Student: The target is a DUF1667 domain-containing protein from Adlercreutzia: MTADKTMRTVTCIQCPLGCMVSVGLADDGTVDSVEGAACARGRAFASEEAVRPVRVLTLTIPVQGSLVPLSVKTSKPVPKSCLQQVAGAVNELKVTLPIAAGDVLLANVCETGADIVATRSLG

The starting nanobody, with both chains numbered sequentially, is: QVQLVESGGGSVQPGESLRLSCQASGRLSDLRSVAWYRQAPGKQRELVARIISSGGEIYGDSAWGRFTISRDNTRNTVYLQMTSLNVEDTAVYYCNGITPATESGGEYENYWGRGTQVTVSS

Here is the predicted structure of the unmutated complex.
Amino acid sequence: MTADKTMRTVTCIQCPLGCMVSVGLADDGTVDSVEGAACARGRAFASEEAVRPVRVLTLTIPVQGSLVPLSVKTSKPVPKSCLQQVAGAVNELKVTLPIAAGDVLLANVCETGADIVATRSLG
Amino acid sequence: QVQLVESGGGSVQPGESLRLSCQASGRLSDLRSVAWYRQAPGKQRELVARIISSGGEIYGDSAWGRFTISRDNTRNTVYLQMTSLNVEDTAVYYCNGITPATESGGEYENYWGRGTQVTVSS
Repeated sequence: MTADKTMRTVTCIQCPLGCMVSVGLADDGTVDSVEGAACARGRAFASEEAVRPVRVLTLTIPVQGSLVPLSVKTSKPVPKSCLQQVAGAVNELKVTLPIAAGDVLLANVCETGADIVATRSLG
Repeated sequence: QVQLVESGGGSVQPGESLRLSCQASGRLSDLRSVAWYRQAPGKQRELVARIISSGGEIYGDSAWGRFTISRDNTRNTVYLQMTSLNVEDTAVYYCNGITPATESGGEYENYWGRGTQVTVSS
């Protein structure tokens, strides 16, 4: 008899220690366990973060003078509620060659703290 | 650590041109990229153009076809040549520079200048 349990790992940012906190989610999406936090603030932070939906967004965009589109992604996960705004901002960019993998095309996209970065070189 | 100083802003009439300059305190070649952003009253800061150390250029939709970003490593300066200006280009223009992070797990460091005002009015 085993219960399925979603476990997520969150790095606490409430102090310099950066504790790795394991958060267990019940079937209904509520927090039912928190392990590894050194303080009450770390427990609270990890619980909130574990239920916030975030995603890394990967897109392709056209490049002037190239038949091959450029693949890009967010440098870290962004809130799922921001995905349309981020995709819109990316789709408005006009890009010329050369581009190297890791180049930042757009910093702090839509105030998310994430950058849009190239995932391969073209050029 | 890196200082960016914008200049060249001013007041112009619609249809006129203006060239902005951004001078970096360190070697310009040490930056991964340099960009121009702008912010009009009541709006969010938006990308105008970015030039990457490899030579690639990125433009926002409003700048494409009218503005050109360029880099002069000898003068340690990045330029934004703006043409066919209209009232909607009125904003404070900011220079942004990006370096590799020297510590902290590989994130980039962003540096911002204080901005230069561009006003387009008849």

Tutor: Every structure and binding outcome here is computed rather than measured.

Student: The first step changes the binder's glycine 55 to phenylalanine. This CDR2 glycine grazes target Leu97 and Pro98. Is the mutation predicted to enhance affinity, reduce it, or be neutral?

Tutor: Strongly affinity-reducing, by prediction. No reliable binding arrangement emerges, perhaps because the loop cannot accommodate a bulky ring here. The starting design remains the incumbent, our best so far.

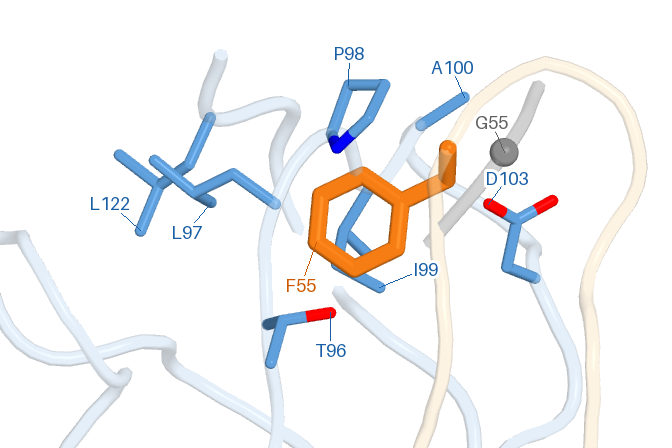
Glycine 55 to phenylalanine, overlaid on the earlier pose near Leu97 and Pro98, with the old side chain gray, the new one orange and target residues blue. Each close-up shows one of several predicted models, with close polar atoms joined by dashes; the text follows the consensus of the predictions, so the two can differ.

Student: CDR2's Ile58 rests against target Leu93, Val95 and Leu105. Is isoleucine 58 to threonine expected to keep, gain or lose binding?

Tutor: Likely to lose binding. Threonine reaches only Leu93 and Val95, and binder Arg32 loses its salt bridge to target Asp103. A smaller, polar side chain probably covers this hydrophobic patch less well.

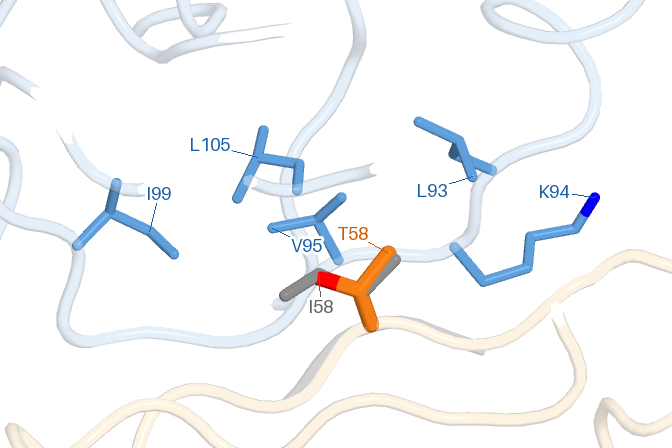
Isoleucine 58 to threonine, with target Leu93, Val95 and Leu105.

Student: Ser54 in CDR2 hydrogen-bonds to the backbone of target Pro98. Is serine 54 to aspartate tolerated?

Tutor: No, predicted affinity falls sharply, and the complex becomes uncertain. Aspartate cannot donate serine's hydrogen bond, and nearby target Asp103 may repel it.

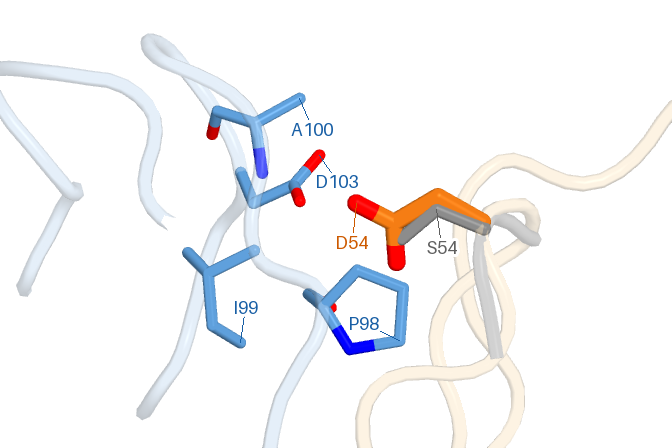
Serine 54 to aspartate, overlaid on the earlier pose near target Pro98 and Asp103.

Student: The backbone of CDR2's Tyr59 hydrogen-bonds to that of target Lys94. Should tyrosine 59 to proline bind worse than the incumbent?

Tutor: Yes, far worse in the prediction, with no dependable placement on the target. Proline lacks an amide hydrogen and restricts the backbone, which probably disrupts pairing with the target's strand.

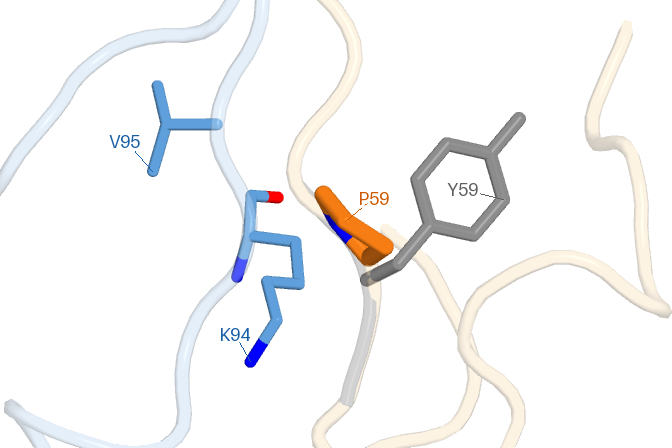
Tyrosine 59 to proline, overlaid on the earlier pose beside target Lys94 and Val95.

Student: Arg50 in CDR2 lies against target Leu105 and hydrogen-bonds to its backbone. How would you classify arginine 50 to aspartate?

Tutor: Affinity-enhancing, as modelled, so it becomes the incumbent. Aspartate only brushes target Val104 and Leu105, which does not explain the gain. Contacts added elsewhere may contribute: binder Arg32 with target Ala101 and Gly102, and binder Gln44 with target Cys110.

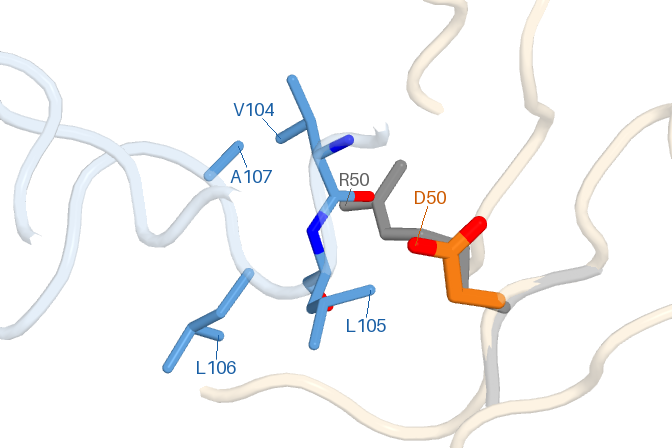
Arginine 50 to aspartate, with target Val104, Leu105 and Leu106.

Student: Binder Tyr59 still pairs with the backbone of target Lys94. Would tyrosine 59 to valine keep, gain or lose binding?

Tutor: Likely to gain binding, and it carries forward alongside Asp50. The backbone bond survives, and binder Ser54 gains a hydrogen bond to target Asp103, though some contacts from binder Arg32 and Glu57 disappear. Valine favors an extended strand, so it may support the pairing that proline would disrupt.

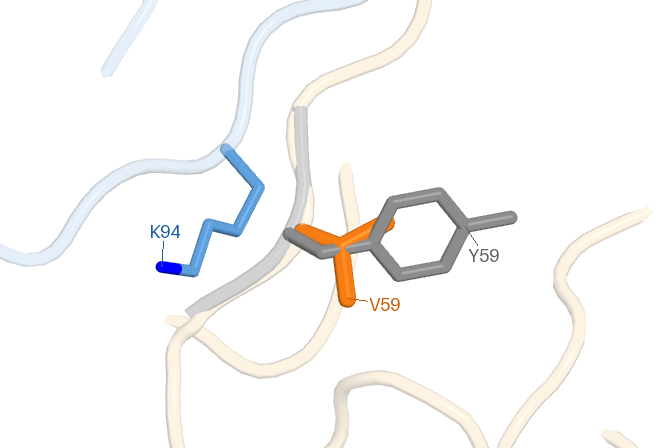
Tyrosine 59 to valine, beside target Lys94.

Student: Now take aspartate 50 to arginine, isoleucine 52 to tyrosine and asparagine 110 to glutamine together. Asp50 skims target Val104 and Leu105, CDR2's Ile52 meets target Asp103, and CDR3's Asn110 hydrogen-bonds to target Asp115. Is the combination tolerated?

Tutor: Yes, and predicted affinity even improves, so all three join Val59 in the incumbent. Arg50 hydrogen-bonds to the backbones of target Val104 and Leu105. Tyr52 lies against target Ile99 and Asp103 and also bonds to Val104's backbone, while Gln110 keeps the Asp115 bond. These additions may outweigh contacts lost by binder Arg32 and Tyr37, but no single mutation can take the credit.

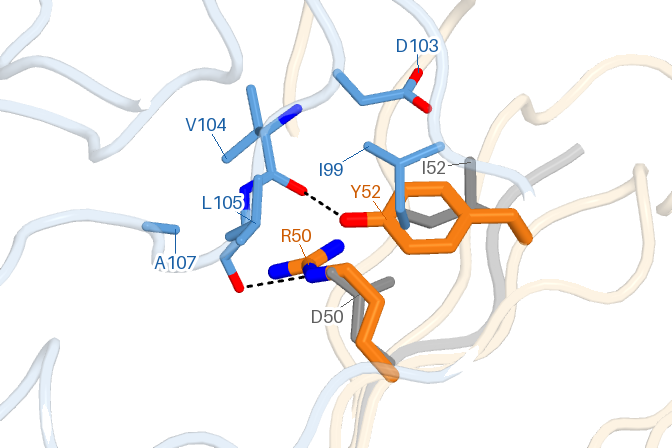
Isoleucine 52 to tyrosine and aspartate 50 to arginine, with target Ile99, Asp103, Val104 and Leu105.

Student: Consider glutamate 57 to tyrosine, isoleucine 58 to valine and tyrosine 108 to tryptophan. CDR2's Glu57 pairs with target Thr96 through the backbone, Ile58 covers the hydrophobic patch, and CDR3's Tyr108 touches target Val104 and hydrogen-bonds to Asp115. Should this bind worse than the incumbent?

Tutor: Yes, it is predicted to be worse. Yet Tyr57 adds contact with Thr96, Val58 retains isoleucine's partners, and Trp108 additionally reaches target Ser75 and Val117. The contacts do not explain the loss or single out a mutation.

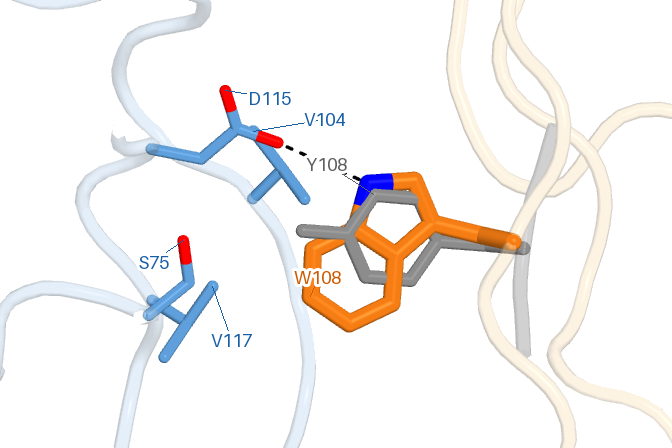
Tyrosine 108 to tryptophan, with target Ser75, Val104, Asp115 and Val117.

Student: With binder Ile58 still on target Leu93, Val95 and Leu105, is isoleucine 58 to glutamate enhancing, reducing or neutral?

Tutor: Strongly affinity-reducing, according to the prediction. Glutamate touches Val95 and Leu105 but misses Leu93. Placing a charge among hydrophobic side chains probably costs it water without offering a compensating partner.

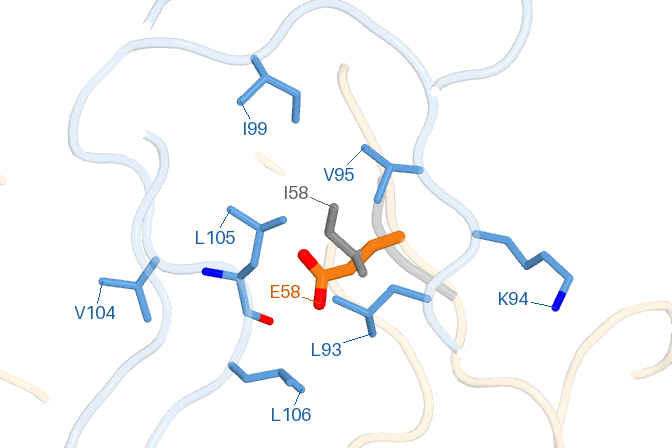
Isoleucine 58 to glutamate, with target Leu93, Val95 and Leu105.

Student: Starting from those same hydrophobic contacts, would isoleucine 58 to serine keep, gain or lose binding?

Tutor: Likely to lose binding. Serine makes only glancing contact with target Lys94, Val95 and Leu105, and binder Arg50 loses its bond to Leu105's backbone. Serine seems too small and polar to cover the patch.

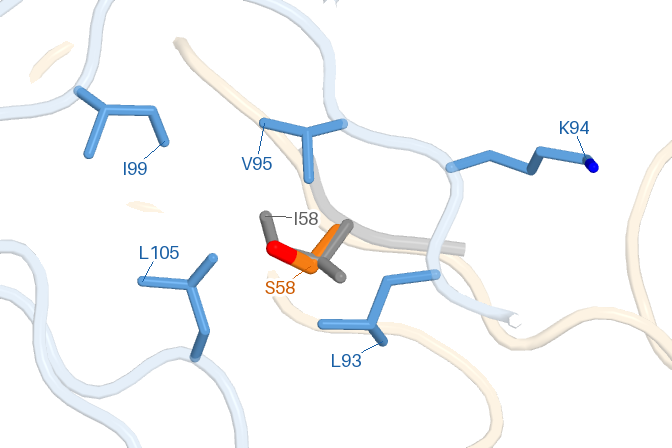
Isoleucine 58 to serine, with target Lys94, Val95 and Leu105.

Student: Is isoleucine 58 to asparagine tolerated on that patch?

Tutor: No, predicted affinity drops. Asparagine touches target Leu93 and hydrogen-bonds to the backbone of Leu105, while binder Arg50 loses its own bond there. The new polar contact apparently cannot replace isoleucine's hydrophobic packing.

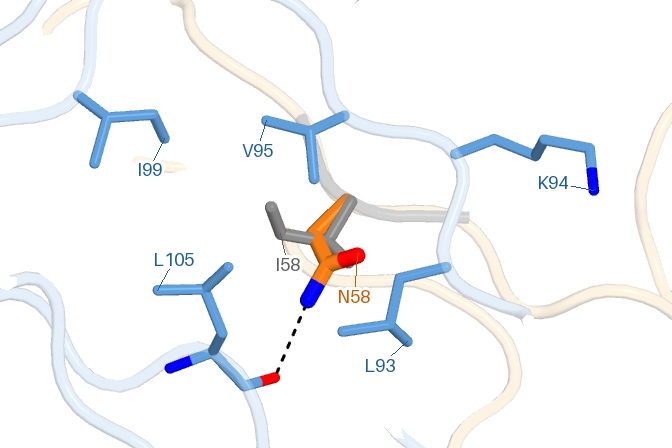
Isoleucine 58 to asparagine, with target Leu93, Val95 and Leu105.

Student: Suppose we combine glycine 56 to lysine, isoleucine 58 to asparagine and glutamine 110 to arginine. CDR2's Gly56 skirts target Thr96, Leu97 and Pro98, Ile58 sits on its patch, and Gln110 bonds to target Asp115. Should this bind worse than the incumbent?

Tutor: Yes, far worse by prediction, and no trustworthy complex emerges. Asn58 alone does less damage, so the other mutations probably contribute, though their effects cannot be separated.

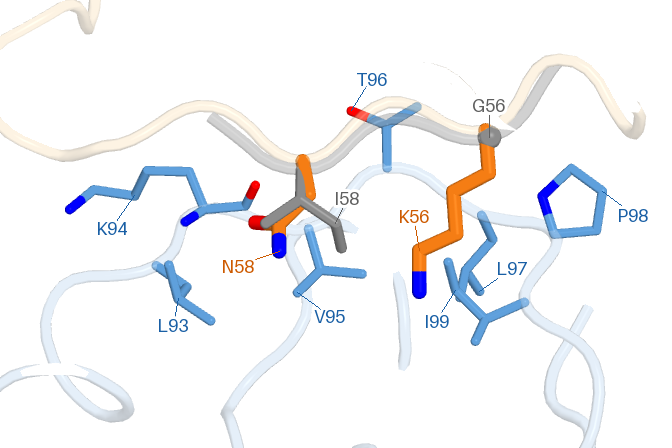
Isoleucine 58 to asparagine and glycine 56 to lysine, overlaid on the earlier pose along target Leu93 through Ile99.

Student: Binder Glu57 pairs with the backbone of target Thr96. How would you classify glutamate 57 to threonine?

Tutor: Neutral in the prediction, so the incumbent stays. Threonine preserves the pairing and adds another hydrogen bond to Thr96. The backbone seems to matter more here than the side chain.

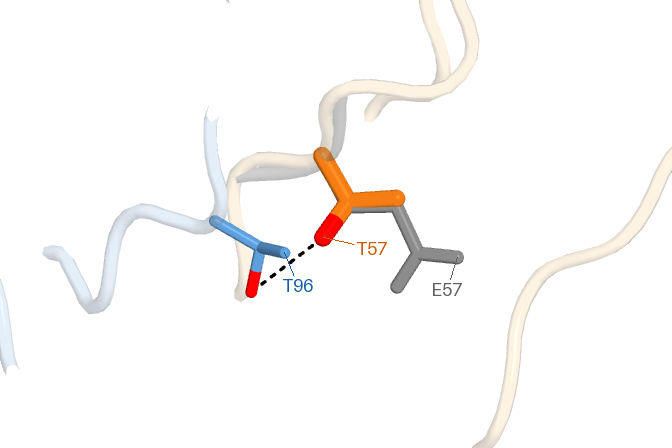
Glutamate 57 to threonine, beside target Thr96.

Student: Binder Ile58 again starts against target Leu93, Val95 and Leu105. Would isoleucine 58 to leucine keep, gain or lose binding?

Tutor: Likely to keep it, without displacing the incumbent. Leucine contacts Val95 and Leu105 but not Leu93. Glutamate touches the same pair and fares much worse, suggesting that hydrophobic bulk matters more than the precise partners.

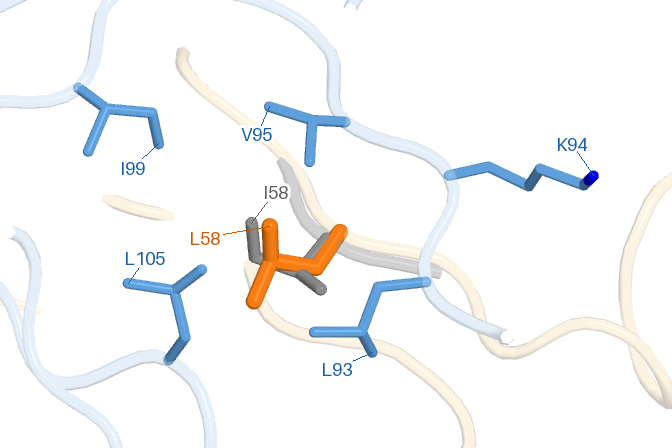
Isoleucine 58 to leucine, with target Leu93, Val95 and Leu105.

Student: Are tyrosine 52 to leucine, serine 54 to aspartate and tyrosine 108 to lysine tolerated together? On the target, Tyr52 contacts Ile99, Asp103 and Val104, Ser54 now only brushes Pro98, and Tyr108 contacts Val104 and Asp115.

Tutor: No, much of the predicted affinity is lost, and the binder's placement is uncertain. Asp54 alone has a similar effect on the starting design, so it may suffice here. The cost of replacing either tyrosine cannot be read from this step.

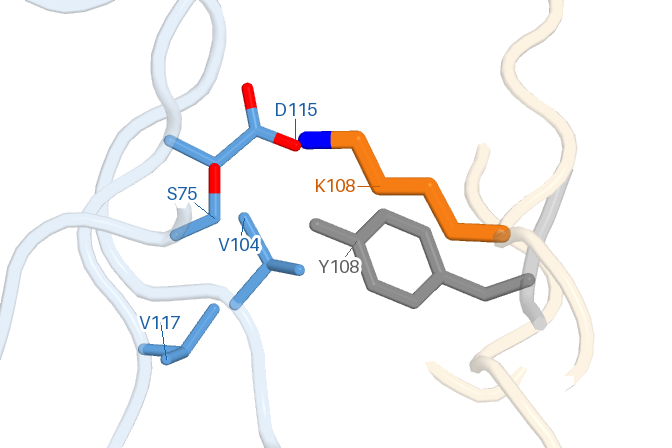
Tyrosine 108 to lysine, overlaid on the earlier pose near target Val104 and Asp115.

Student: Binder Gly56 lightly touches target Thr96, Leu97 and Pro98. Should glycine 56 to serine bind worse than the incumbent?

Tutor: No, it is expected to bind about equally, so the incumbent stands. Serine settles against Leu97 and Pro98 and hydrogen-bonds to Pro98's backbone. A small side chain appears to fit, although the added contacts bring no clear gain.

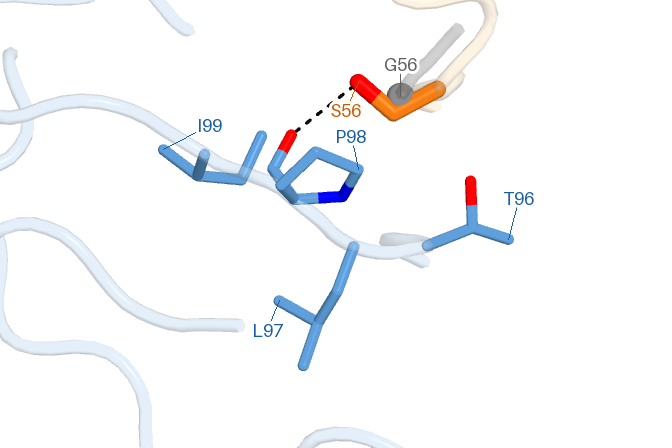
Glycine 56 to serine, with target Thr96, Leu97 and Pro98.

Student: Binder Gly55 now grazes only target Pro98. Is glycine 55 to asparagine enhancing, reducing or neutral?

Tutor: Neutral, as computed, and it is not carried forward. Asparagine makes no consistent target contact. It adopts glycine-like turn conformations more readily than phenylalanine does, which may explain their different outcomes.

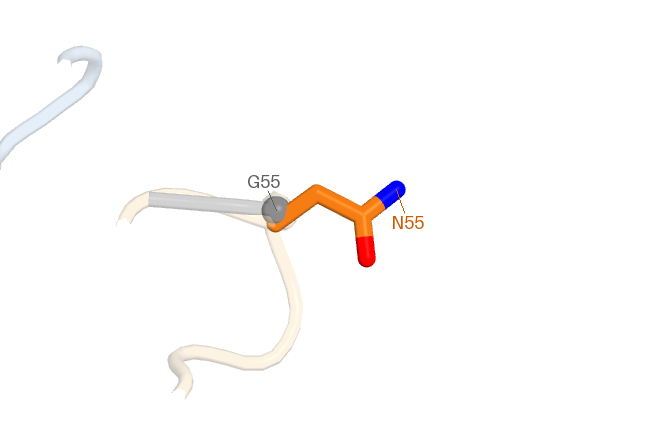
Glycine 55 to asparagine, with no target residue close enough to be drawn.

Student: Binder Tyr52 rests on target Ile99 and Asp103 and bonds to Val104's backbone. Would tyrosine 52 to aspartate keep, gain or lose binding?

Tutor: Likely to lose a great deal. Tyrosine's contacts vanish, the aspartate sits close to target Asp103, and binder Arg50 loses its bond to target Leu105. Charge repulsion probably compounds the lost packing.

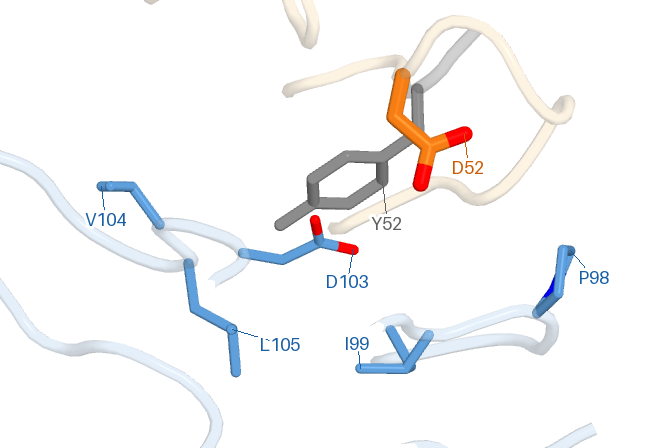
Tyrosine 52 to aspartate, with target Ile99, Asp103 and Val104.

Student: Which design comes out best overall?

Tutor: The incumbent from step seven, which has a confidently modelled interface and is predicted to bind far better than the start. With Arg50 restored, its net mutations are isoleucine 52 to tyrosine, tyrosine 59 to valine and asparagine 110 to glutamine.

Its sequence is: QVQLVESGGGSVQPGESLRLSCQASGRLSDLRSVAWYRQAPGKQRELVARIYSSGGEIVGDSAWGRFTISRDNTRNTVYLQMTSLNVEDTAVYYCNGITPATESGGEYEQYWGRGTQVTVSS

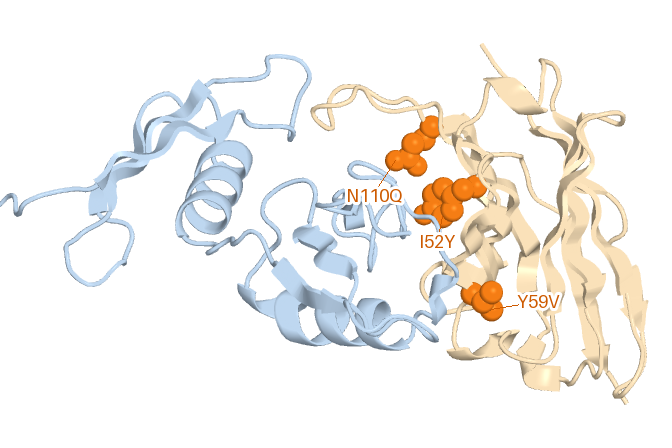
The final complex, with the target pale blue, the binder pale orange and side chains that differ from the start as orange spheres.

Student: What does this target want from a binder?

Tutor: The predictions favor a CDR2 that pairs its backbone with the target's strand, position 57 with Thr96 and position 59 with Lys94. Glutamate or threonine serves at 57, and valine suits 59. Between them, position 58 needs a sizable hydrophobic side chain, isoleucine or leucine, for the patch around target Val95 and Leu105.

The favored design also places Tyr52 against target Ile99 and Asp103, and Arg50 along the backbone of Val104 and Leu105, though the Asp50 result suggests arginine is not essential. Binder Tyr108 and Gln110 hydrogen-bond to target Asp115. Binder Arg32 and Asp61 form salt bridges with target Asp103 and Lys94, respectively, but their importance is untested.

The predictions argue against aspartate at binder positions 52 and 54 near target Asp103, a bulky ring at 55, polar or charged side chains at 58, and proline at 59.